Target: PepSY domain-containing protein from Massilia.

Target sequence: MIAGALIAVLSGAACANPVHMTLAKMTQTKRKAALGEAVTDAGIKCIGIKRAIYQGSDERDTALWSARCVDGRLFAVEIDSDAQGTTRVQRCKSRKRGASNCKFKGRF

Starting antibody Fv, numbered sequentially along each chain: VH: EVQLVESGGGLVQPGRSLRLSCTASGFTLSKYWMDWVRQAPGKGLEWVAEIDHLDDDIHTEYAESVKGRFTISRDDSKSIVYLQMNSLRTEDTALYYCTREQLKSESGHYYYITDVWGKGTTVTVSS VL: DIQMTQSPSSVSASVGDRVTITCRASQSIDDDLNWYQQKPGKAPKLLIYKASTLQSGVPSRFSGSGSGTDFTLTISSLQPEDFASYFCQQDYSQPITFGGGTKVEME

A model of the two together, with the target as the first chain:
Amino acid sequence: MIAGALIAVLSGAACANPVHMTLAKMTQTKRKAALGEAVTDAGIKCIGIKRAIYQGSDERDTALWSARCVDGRLFAVEIDSDAQGTTRVQRCKSRKRGASNCKFKGRF
Amino acid sequence: EVQLVESGGGLVQPGRSLRLSCTASGFTLSKYWMDWVRQAPGKGLEWVAEIDHLDDDIHTEYAESVKGRFTISRDDSKSIVYLQMNSLRTEDTALYYCTREQLKSESGHYYYITDVWGKGTTVTVSS
Amino acid sequence: DIQMTQSPSSVSASVGDRVTITCRASQSIDDDLNWYQQKPGKAPKLLIYKASTLQSGVPSRFSGSGSGTDFTLTISSLQPEDFASYFCQQDYSQPITFGGGTKVEME
Repeated sequence: MIAGALIAVLSGAACANPVHMTLAKMTQTKRKAALGEAVTDAGIKCIGIKRAIYQGSDERDTALWSARCVDGRLFAVEIDSDAQGTTRVQRCKSRKRGASNCKFKGRF
Repeated sequence: EVQLVESGGGLVQPGRSLRLSCTASGFTLSKYWMDWVRQAPGKGLEWVAEIDHLDDDIHTEYAESVKGRFTISRDDSKSIVYLQMNSLRTEDTALYYCTREQLKSESGHYYYITDVWGKGTTVTVSS
Repeated sequence: DIQMTQSPSSVSASVGDRVTITCRASQSIDDDLNWYQQKPGKAPKLLIYKASTLQSGVPSRFSGSGSGTDFTLTISSLQPEDFASYFCQQDYSQPITFGGGTKVEME
């Protein structure tokens, strides 16, 4: 059974969150392009990413990136630690000073 | 097994400098934002500084009481966070804690909790 | 800056007692309120975050409630290991700020 042996080999890579590791090693230009594609693939039009910040990983080792579009909109890009890097994009909404579904660190 | 251990505290005269170190073990430091928090004798806790992990655009923030005098930095390859304290004043006397900020991600809500604290290192500024 | 006011400053209690500690914020902080326990000579330990969510490994006798400006930490049946100081902390806005603490001591 080939699947069992492939799973064992891939298990080490999946634990490392390989899609996040690839993003972390990119140049800033390539990283912004990749995060812009993730936003566009989620059905959201964004011409380009102005700023991206790695916000950390949660307890499931899902990596979180903040991405600000050149039009000022702010997005959360979640990348799961599976081999495919299952990706989810959420828009961050700011209602008033201090009130947001995204309490991100860093300058935005 | 997750641990933060601070060191480098001591007795110094006003106007002098001191560098604190925070050694992290049991986790990958580069995945976390890190802070320094202090507690003056008989007083409450006061946040001092925060630092991210970005290679090319490092974010730091400081409490107004220390801005311009303190510098937070990190060396993720050594798993160490630093606090360089210049122009020390008697009111900087405190127990200094290093802290880890754990990201929480819940149904499109993102926030941090301070889930790990070190034991602290004591800084005494006295003439 | 958001001021956090804790009361009482100390409580004398016996094992088995129900202990209630309150924390008031100078403005609404929604549910962005954390509670910590600190024993002498030890680091603070996170008990509760987001006003009412128990941190992993914290006994169920601890509970938190409140939103807006008024928050409560309750220990339903005090145990010998619960004699300690307790602090609230807001993380609604920078700078994060802490309450002055409540010391729970043996009667």

All structures and binding outcomes reported here were computed, not measured.

## Step 1: heavy-chain Q102A+L103H

The first step introduced heavy-chain Q102A+L103H, which was predicted to hurt binding relative to the starting sequence, the initial working design. In CDR-H3, Q102 had hydrogen-bonded to the backbone of target S57 and rested against target E59, while L103 had contacted target S57 and L64. The variant could not be placed reliably, and neither mutation could be blamed individually.

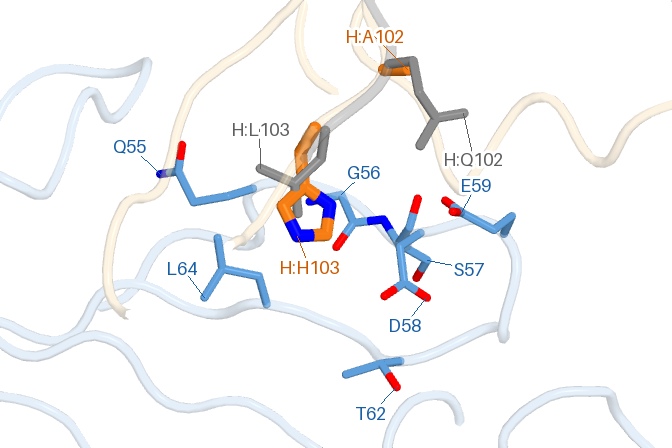
Heavy-chain Q102A+L103H near target S57, E59 and L64, with old side chains gray, new ones orange and target residues blue. Each close-up shows one of several predicted models, with close polar atoms joined by dashes; the text goes by what most predictions agree on, which may be fewer bonds.

## Step 2: heavy-chain Q102Y

For the binder carrying heavy-chain Q102Y, predicted association was disfavored relative to the working design. No dependable complex emerged, but a rigid ring may have been unable to reproduce glutamine's hydrogen bond to target S57.

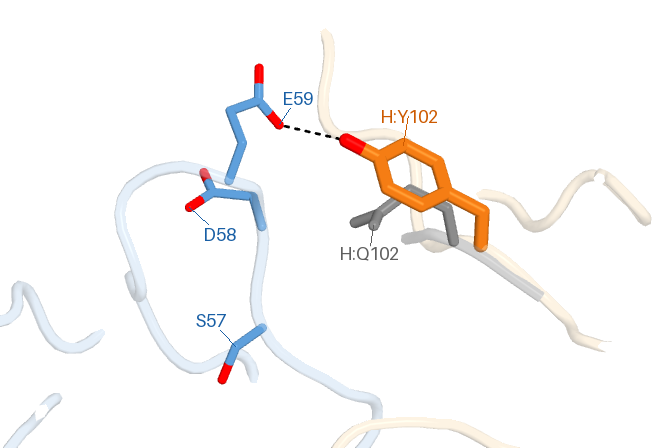
Heavy-chain Q102Y beside target S57, D58 and E59.

## Step 3: heavy-chain W33Q+Y110W

The outcome of heavy-chain W33Q+Y110W was a large loss of predicted binding. W33 in CDR-H1 had lain against target K105 and G106. Y110 in CDR-H3 had contacted target L64, A76, E78, C102 and F104, and hydrogen-bonded to E78. Two aromatic contacts thus changed together, and their replacements' positions remained uncertain.

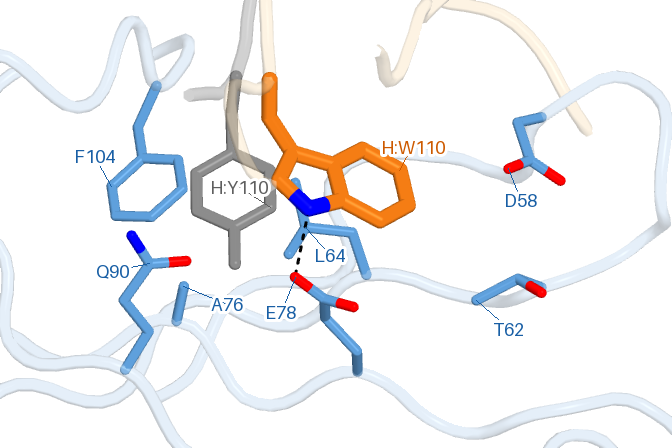
Heavy-chain Y110W among target L64, A76, E78 and F104.

## Step 4: heavy-chain K31Q+L103G

The heavy-chain K31Q+L103G variant showed sharply reduced predicted binding. K31 in CDR-H1 had formed a salt bridge with target D61, which neutral glutamine cannot make, and glycine removed the side chain that had reached target L64. Either could have mattered, although the new geometry was unresolved.

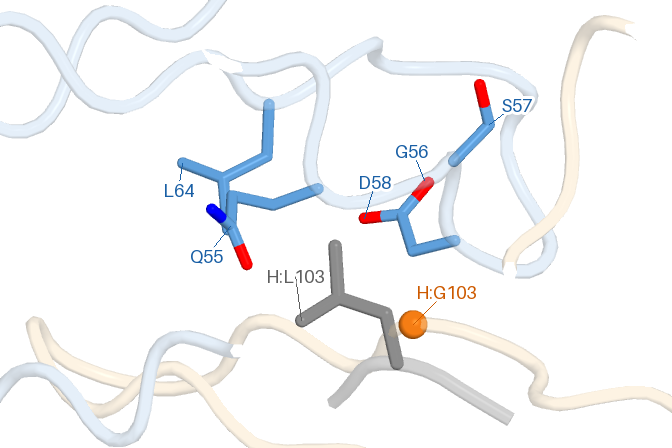
Heavy-chain L103G near target G56, S57 and L64.

## Step 5: heavy-chain Y110A

Heavy-chain Y110A came next and was predicted to hurt binding severely. Although the model gave no trustworthy arrangement, this single mutation implicated the tyrosine side chain. Alanine presumably could not fill the largely nonpolar patch around target L64 and A76, and it offered target E78 no hydroxyl.

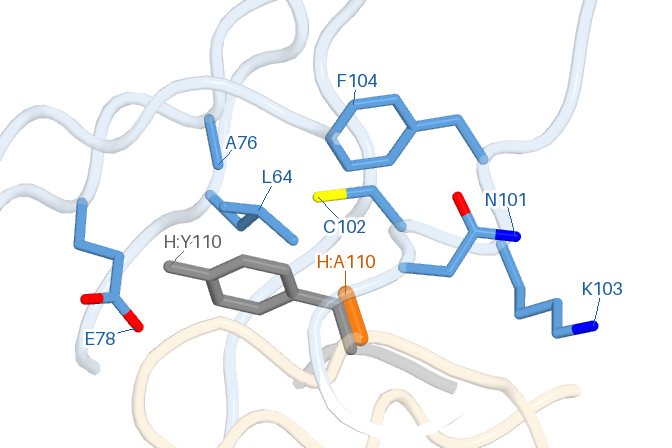
Heavy-chain Y110A among target L64, A76, E78 and C102.

## Step 6: heavy-chain S105D+G108T

With heavy-chain S105D+G108T, computed association was strongly disfavored relative to the working design. In CDR-H3, S105 had touched target D58, and the G108 backbone had hydrogen-bonded to target N101. Repulsion between aspartates or strain from replacing a flexible glycine was plausible, but no reliable structure distinguished them.

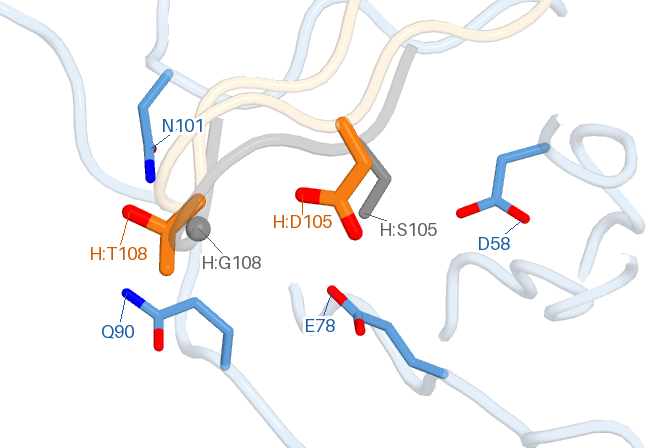
Heavy-chain S105D+G108T near target D58 and N101.

## Step 7: heavy-chain L29F+Q102K

The predicted outcome of heavy-chain L29F+Q102K was a loss of binding. L29 in CDR-H1 had made no persistent target contact, and the variant's placement was uncertain. Disruption of the Q102 hydrogen bond to target S57 would fit step 2, although a contribution from F29 was not excluded.

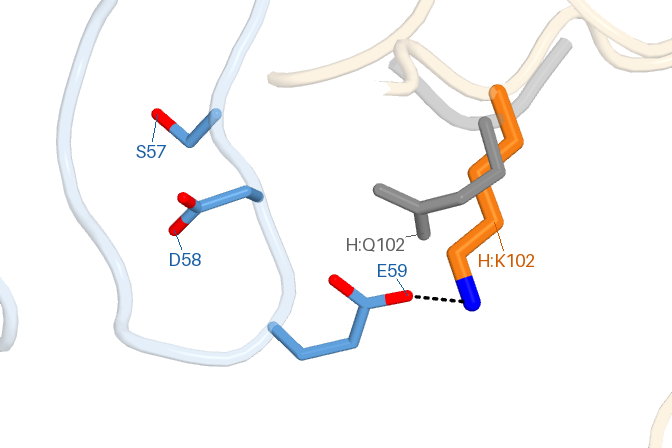
Heavy-chain Q102K beside target S57, D58 and E59.

## Step 8: heavy-chain H53W+Y110T

The heavy-chain H53W+Y110T variant showed reduced modelled binding. H53 in CDR-H2 had leaned on target Y54 and hydrogen-bonded to its backbone. Removing the Y110 ring probably contributed, but without a credible complex, the milder loss than with Y110A went unexplained.

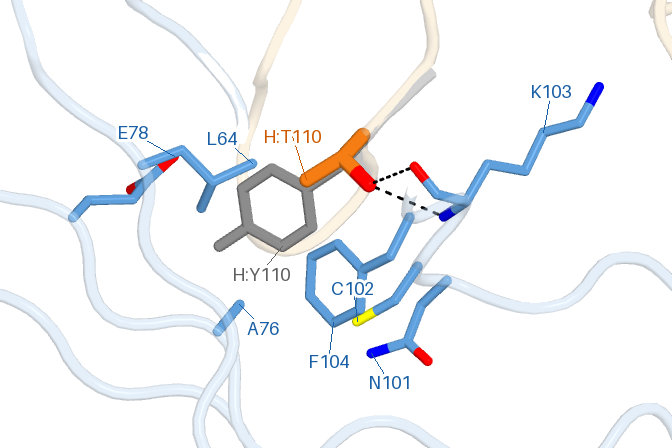
Heavy-chain Y110T among target L64, A76, E78 and F104.

## Step 9: heavy-chain L103N+G108A

This step combined heavy-chain L103N+G108A, and the pair was predicted to hurt binding. The new contacts were undetermined. Polar asparagine may have suited target L64 less well than leucine, while alanine may have restricted the loop beside target N101.

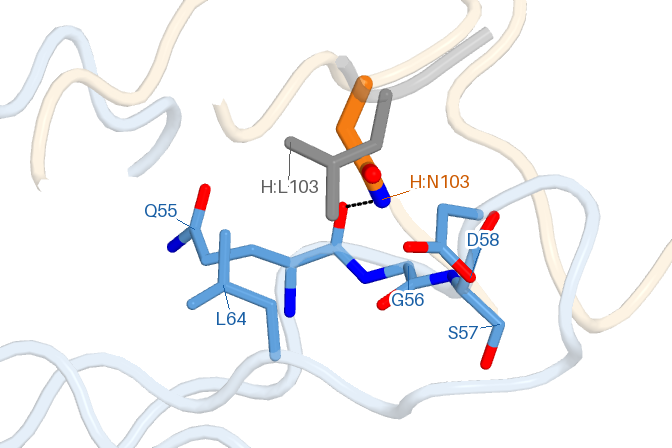
Heavy-chain L103N near target G56, S57 and L64.

## Step 10: heavy-chain G108Y+H109S

For the binder carrying heavy-chain G108Y+H109S, predicted association was less favorable than for the working design. Both original residues had engaged target N101, glycine through its backbone and histidine through packing. The mutations may have disturbed that fit, although no well-defined binding mode was obtained.

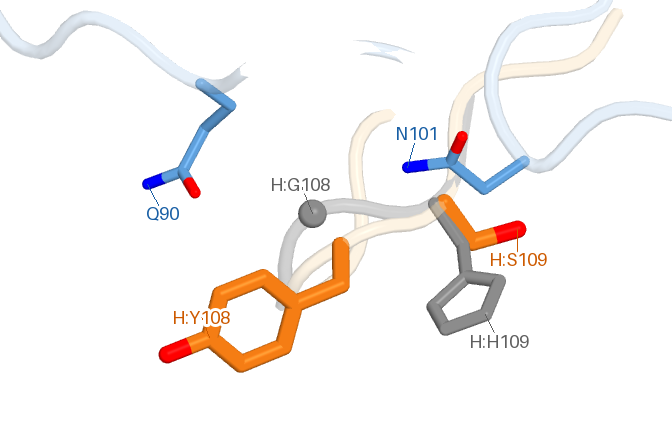
Heavy-chain G108Y+H109S near target Q90 and N101.

## Step 11: heavy-chain D52N

The outcome of heavy-chain D52N was a large gain in predicted binding, and the variant became the working design. D52 in CDR-H2 had lacked a stable target contact, and N52 only grazed target Y54.

Larger changes occurred around it. Heavy-chain W33 gained a hydrogen bond to the backbone of target Q55, heavy-chain L54 met target W65, and heavy-chain H59 shifted from target G106 to I53. Heavy-chain D56 lost contact with target Q28. Removing a charge that is costly to bury, while preserving side-chain size, may have let the neighboring residues settle against the target.

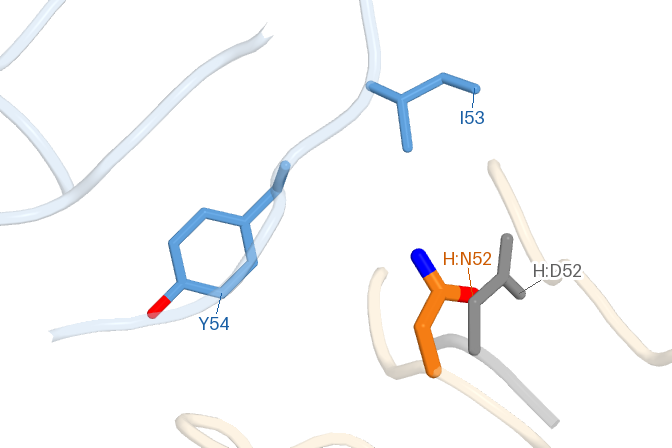
Heavy-chain D52N beside target I53 and Y54.

## Step 12: heavy-chain H59Q+S105T

The heavy-chain H59Q+S105T variant showed improved predicted binding and was carried forward. Q59 in CDR-H2 retained the contact with target I53 and added a hydrogen bond to the backbone of target R107. T105 stayed against target D58 and now hydrogen-bonded to it. Together, these bonds may have outweighed the losses, which included a salt bridge between heavy-chain E61 and target R107.

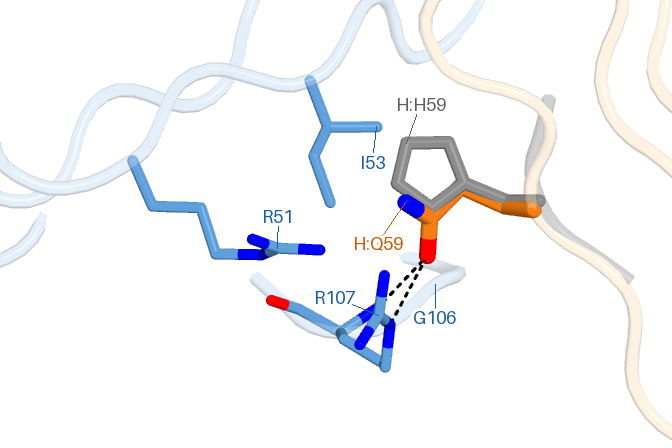
Heavy-chain H59Q near target I53, G106 and R107.

## Step 13: heavy-chain H53F+Y110R

Heavy-chain H53F+Y110R followed and was predicted to hurt binding. F53 lay against target Y54, as histidine had. R110 kept the backbone hydrogen bonds to target N101 and K103, formed a salt bridge with target E78 and hydrogen-bonded to target Q90. However, it lost tyrosine's packing against target E78 and F104, which the polar gains apparently did not offset.

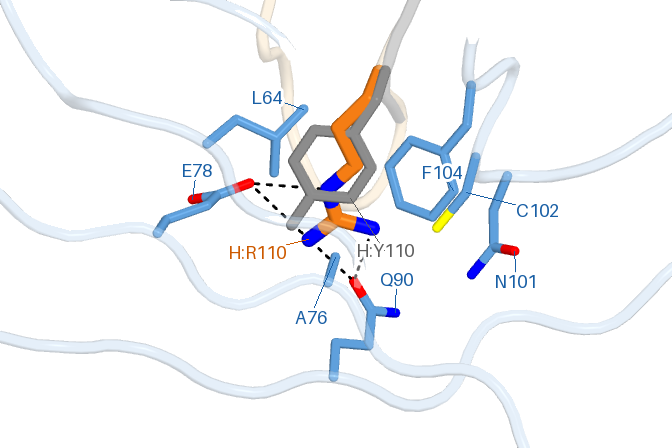
Heavy-chain Y110R among target L64, E78, Q90 and F104.

## Step 14: heavy-chain Y110R

With heavy-chain Y110R alone, computed association was strongly disfavored relative to the working design. Arginine again paired with target E78 at the expense of packing, and heavy-chain K31 lost its contacts with target S57. Opposite charge therefore seemed a poor substitute for the ring. Comparison with step 13 suggested that H53F had softened the loss, although its own contacts did not show why.

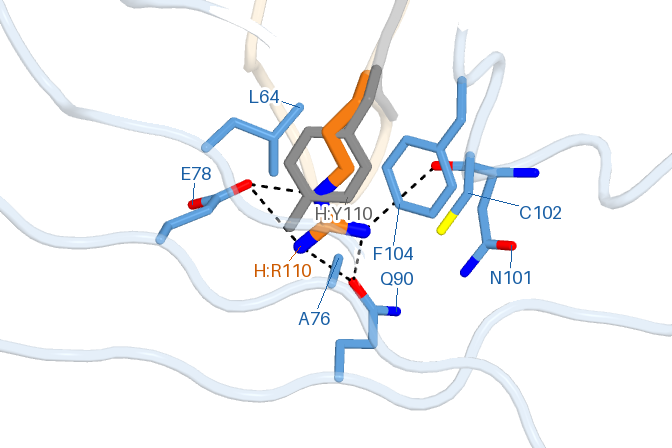
Heavy-chain Y110R near target A76, E78, Q90 and N101.

## Step 15: heavy-chain Y110M

The predicted outcome of heavy-chain Y110M was a large loss of binding. Methionine preserved the backbone hydrogen bonds and most packing, but lost the hydrogen bond to target E78 and the contact with target F104. Hydrophobicity alone appeared insufficient at this partly polar site.

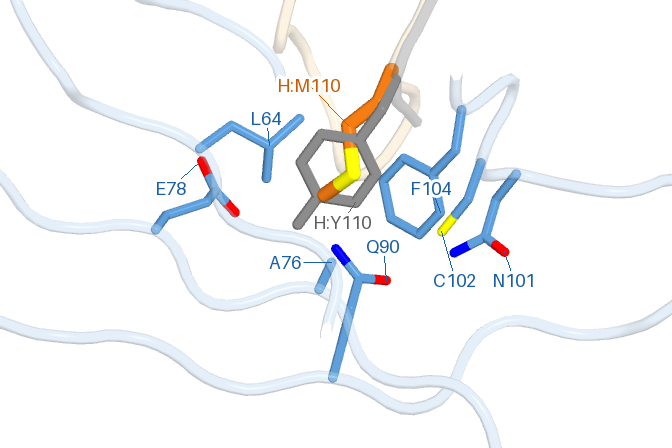
Heavy-chain Y110M among target L64, A76, E78 and F104.

## Step 16: heavy-chain Q59H + light-chain S93D

The heavy-chain Q59H + light-chain S93D variant showed improved modelled binding and became the working design. Restored H59 kept the contact with target I53 but lacked glutamine's hydrogen bond to target R107, which regained its salt bridge with heavy-chain E61.

In CDR-L3, light-chain S93 had made no lasting contact, and D93 only brushed target R97. Nearby light-chain D91, however, gained a salt bridge and a backbone hydrogen bond to that arginine. A more acidic loop may have attracted it, although neither mutation was tested alone.

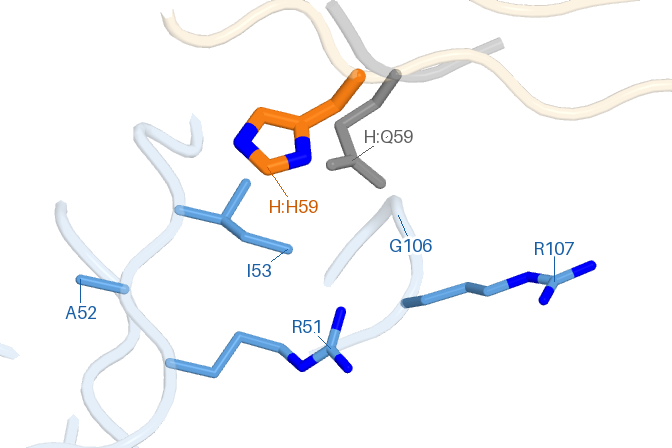
Heavy-chain Q59H near target I53, G106 and R107.

## Step 17: light-chain D91V

This step introduced light-chain D91V, which was predicted to hurt binding. Valine lost both of aspartate's bonds to target R97 and formed no consistent contact of its own, supporting a role for the charge pair.

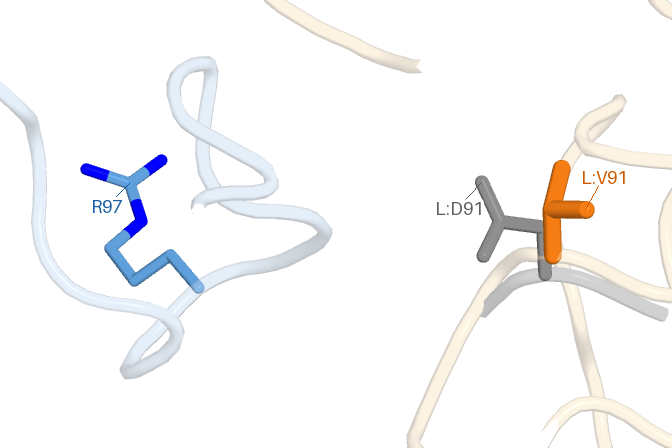
Light-chain D91V beside target R97.

## Final design

The best design came from step 16 and carried heavy-chain D52N+S105T and light-chain S93D. Its predicted binding was far better than that of the starting Fv.

Final sequence: VH: EVQLVESGGGLVQPGRSLRLSCTASGFTLSKYWMDWVRQAPGKGLEWVAEINHLDDDIHTEYAESVKGRFTISRDDSKSIVYLQMNSLRTEDTALYYCTREQLKTESGHYYYITDVWGKGTTVTVSS VL: DIQMTQSPSSVSASVGDRVTITCRASQSIDDDLNWYQQKPGKAPKLLIYKASTLQSGVPSRFSGSGSGTDFTLTISSLQPEDFASYFCQQDYDQPITFGGGTKVEME

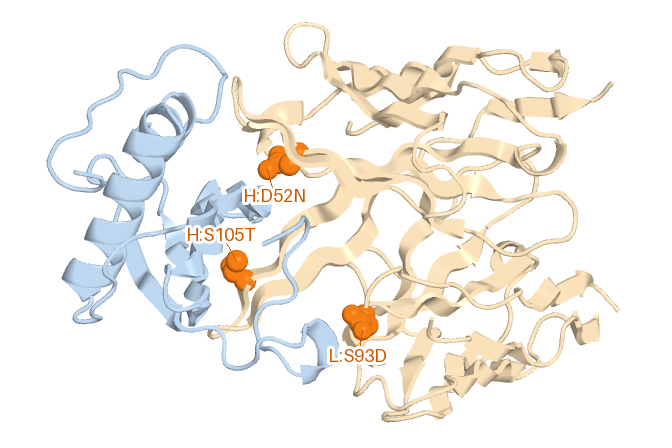
The final complex, with the target pale blue, the binder pale orange and side chains differing from the start shown as orange spheres.

## What the target favored

The predictions favored an interface anchored by heavy-chain CDR-H3. Tyrosine at 110 combined packing around target L64 and A76 with a hydrogen bond to target E78, and every variant replacing it fared worse. Glutamine was preferred at heavy-chain 102, facing the backbone of target S57. Paired mutations gave less direct support for heavy-chain nonpolar L103, flexible G108, hydroxyl-bearing T105, aromatic W33 and basic K31.

Elsewhere, the predictions favored a neutral amide at heavy-chain 52, which hydrogen-bonded to the backbone of target Y54 in the final model, and an acidic light-chain CDR-L3, particularly D91, facing target R97. They argued against aspartate at heavy-chain 52, valine at light-chain 91 and, more tentatively, an acid beside target D58. They also disfavored trading the heavy-chain Y110 ring for a small, charged or purely hydrophobic side chain.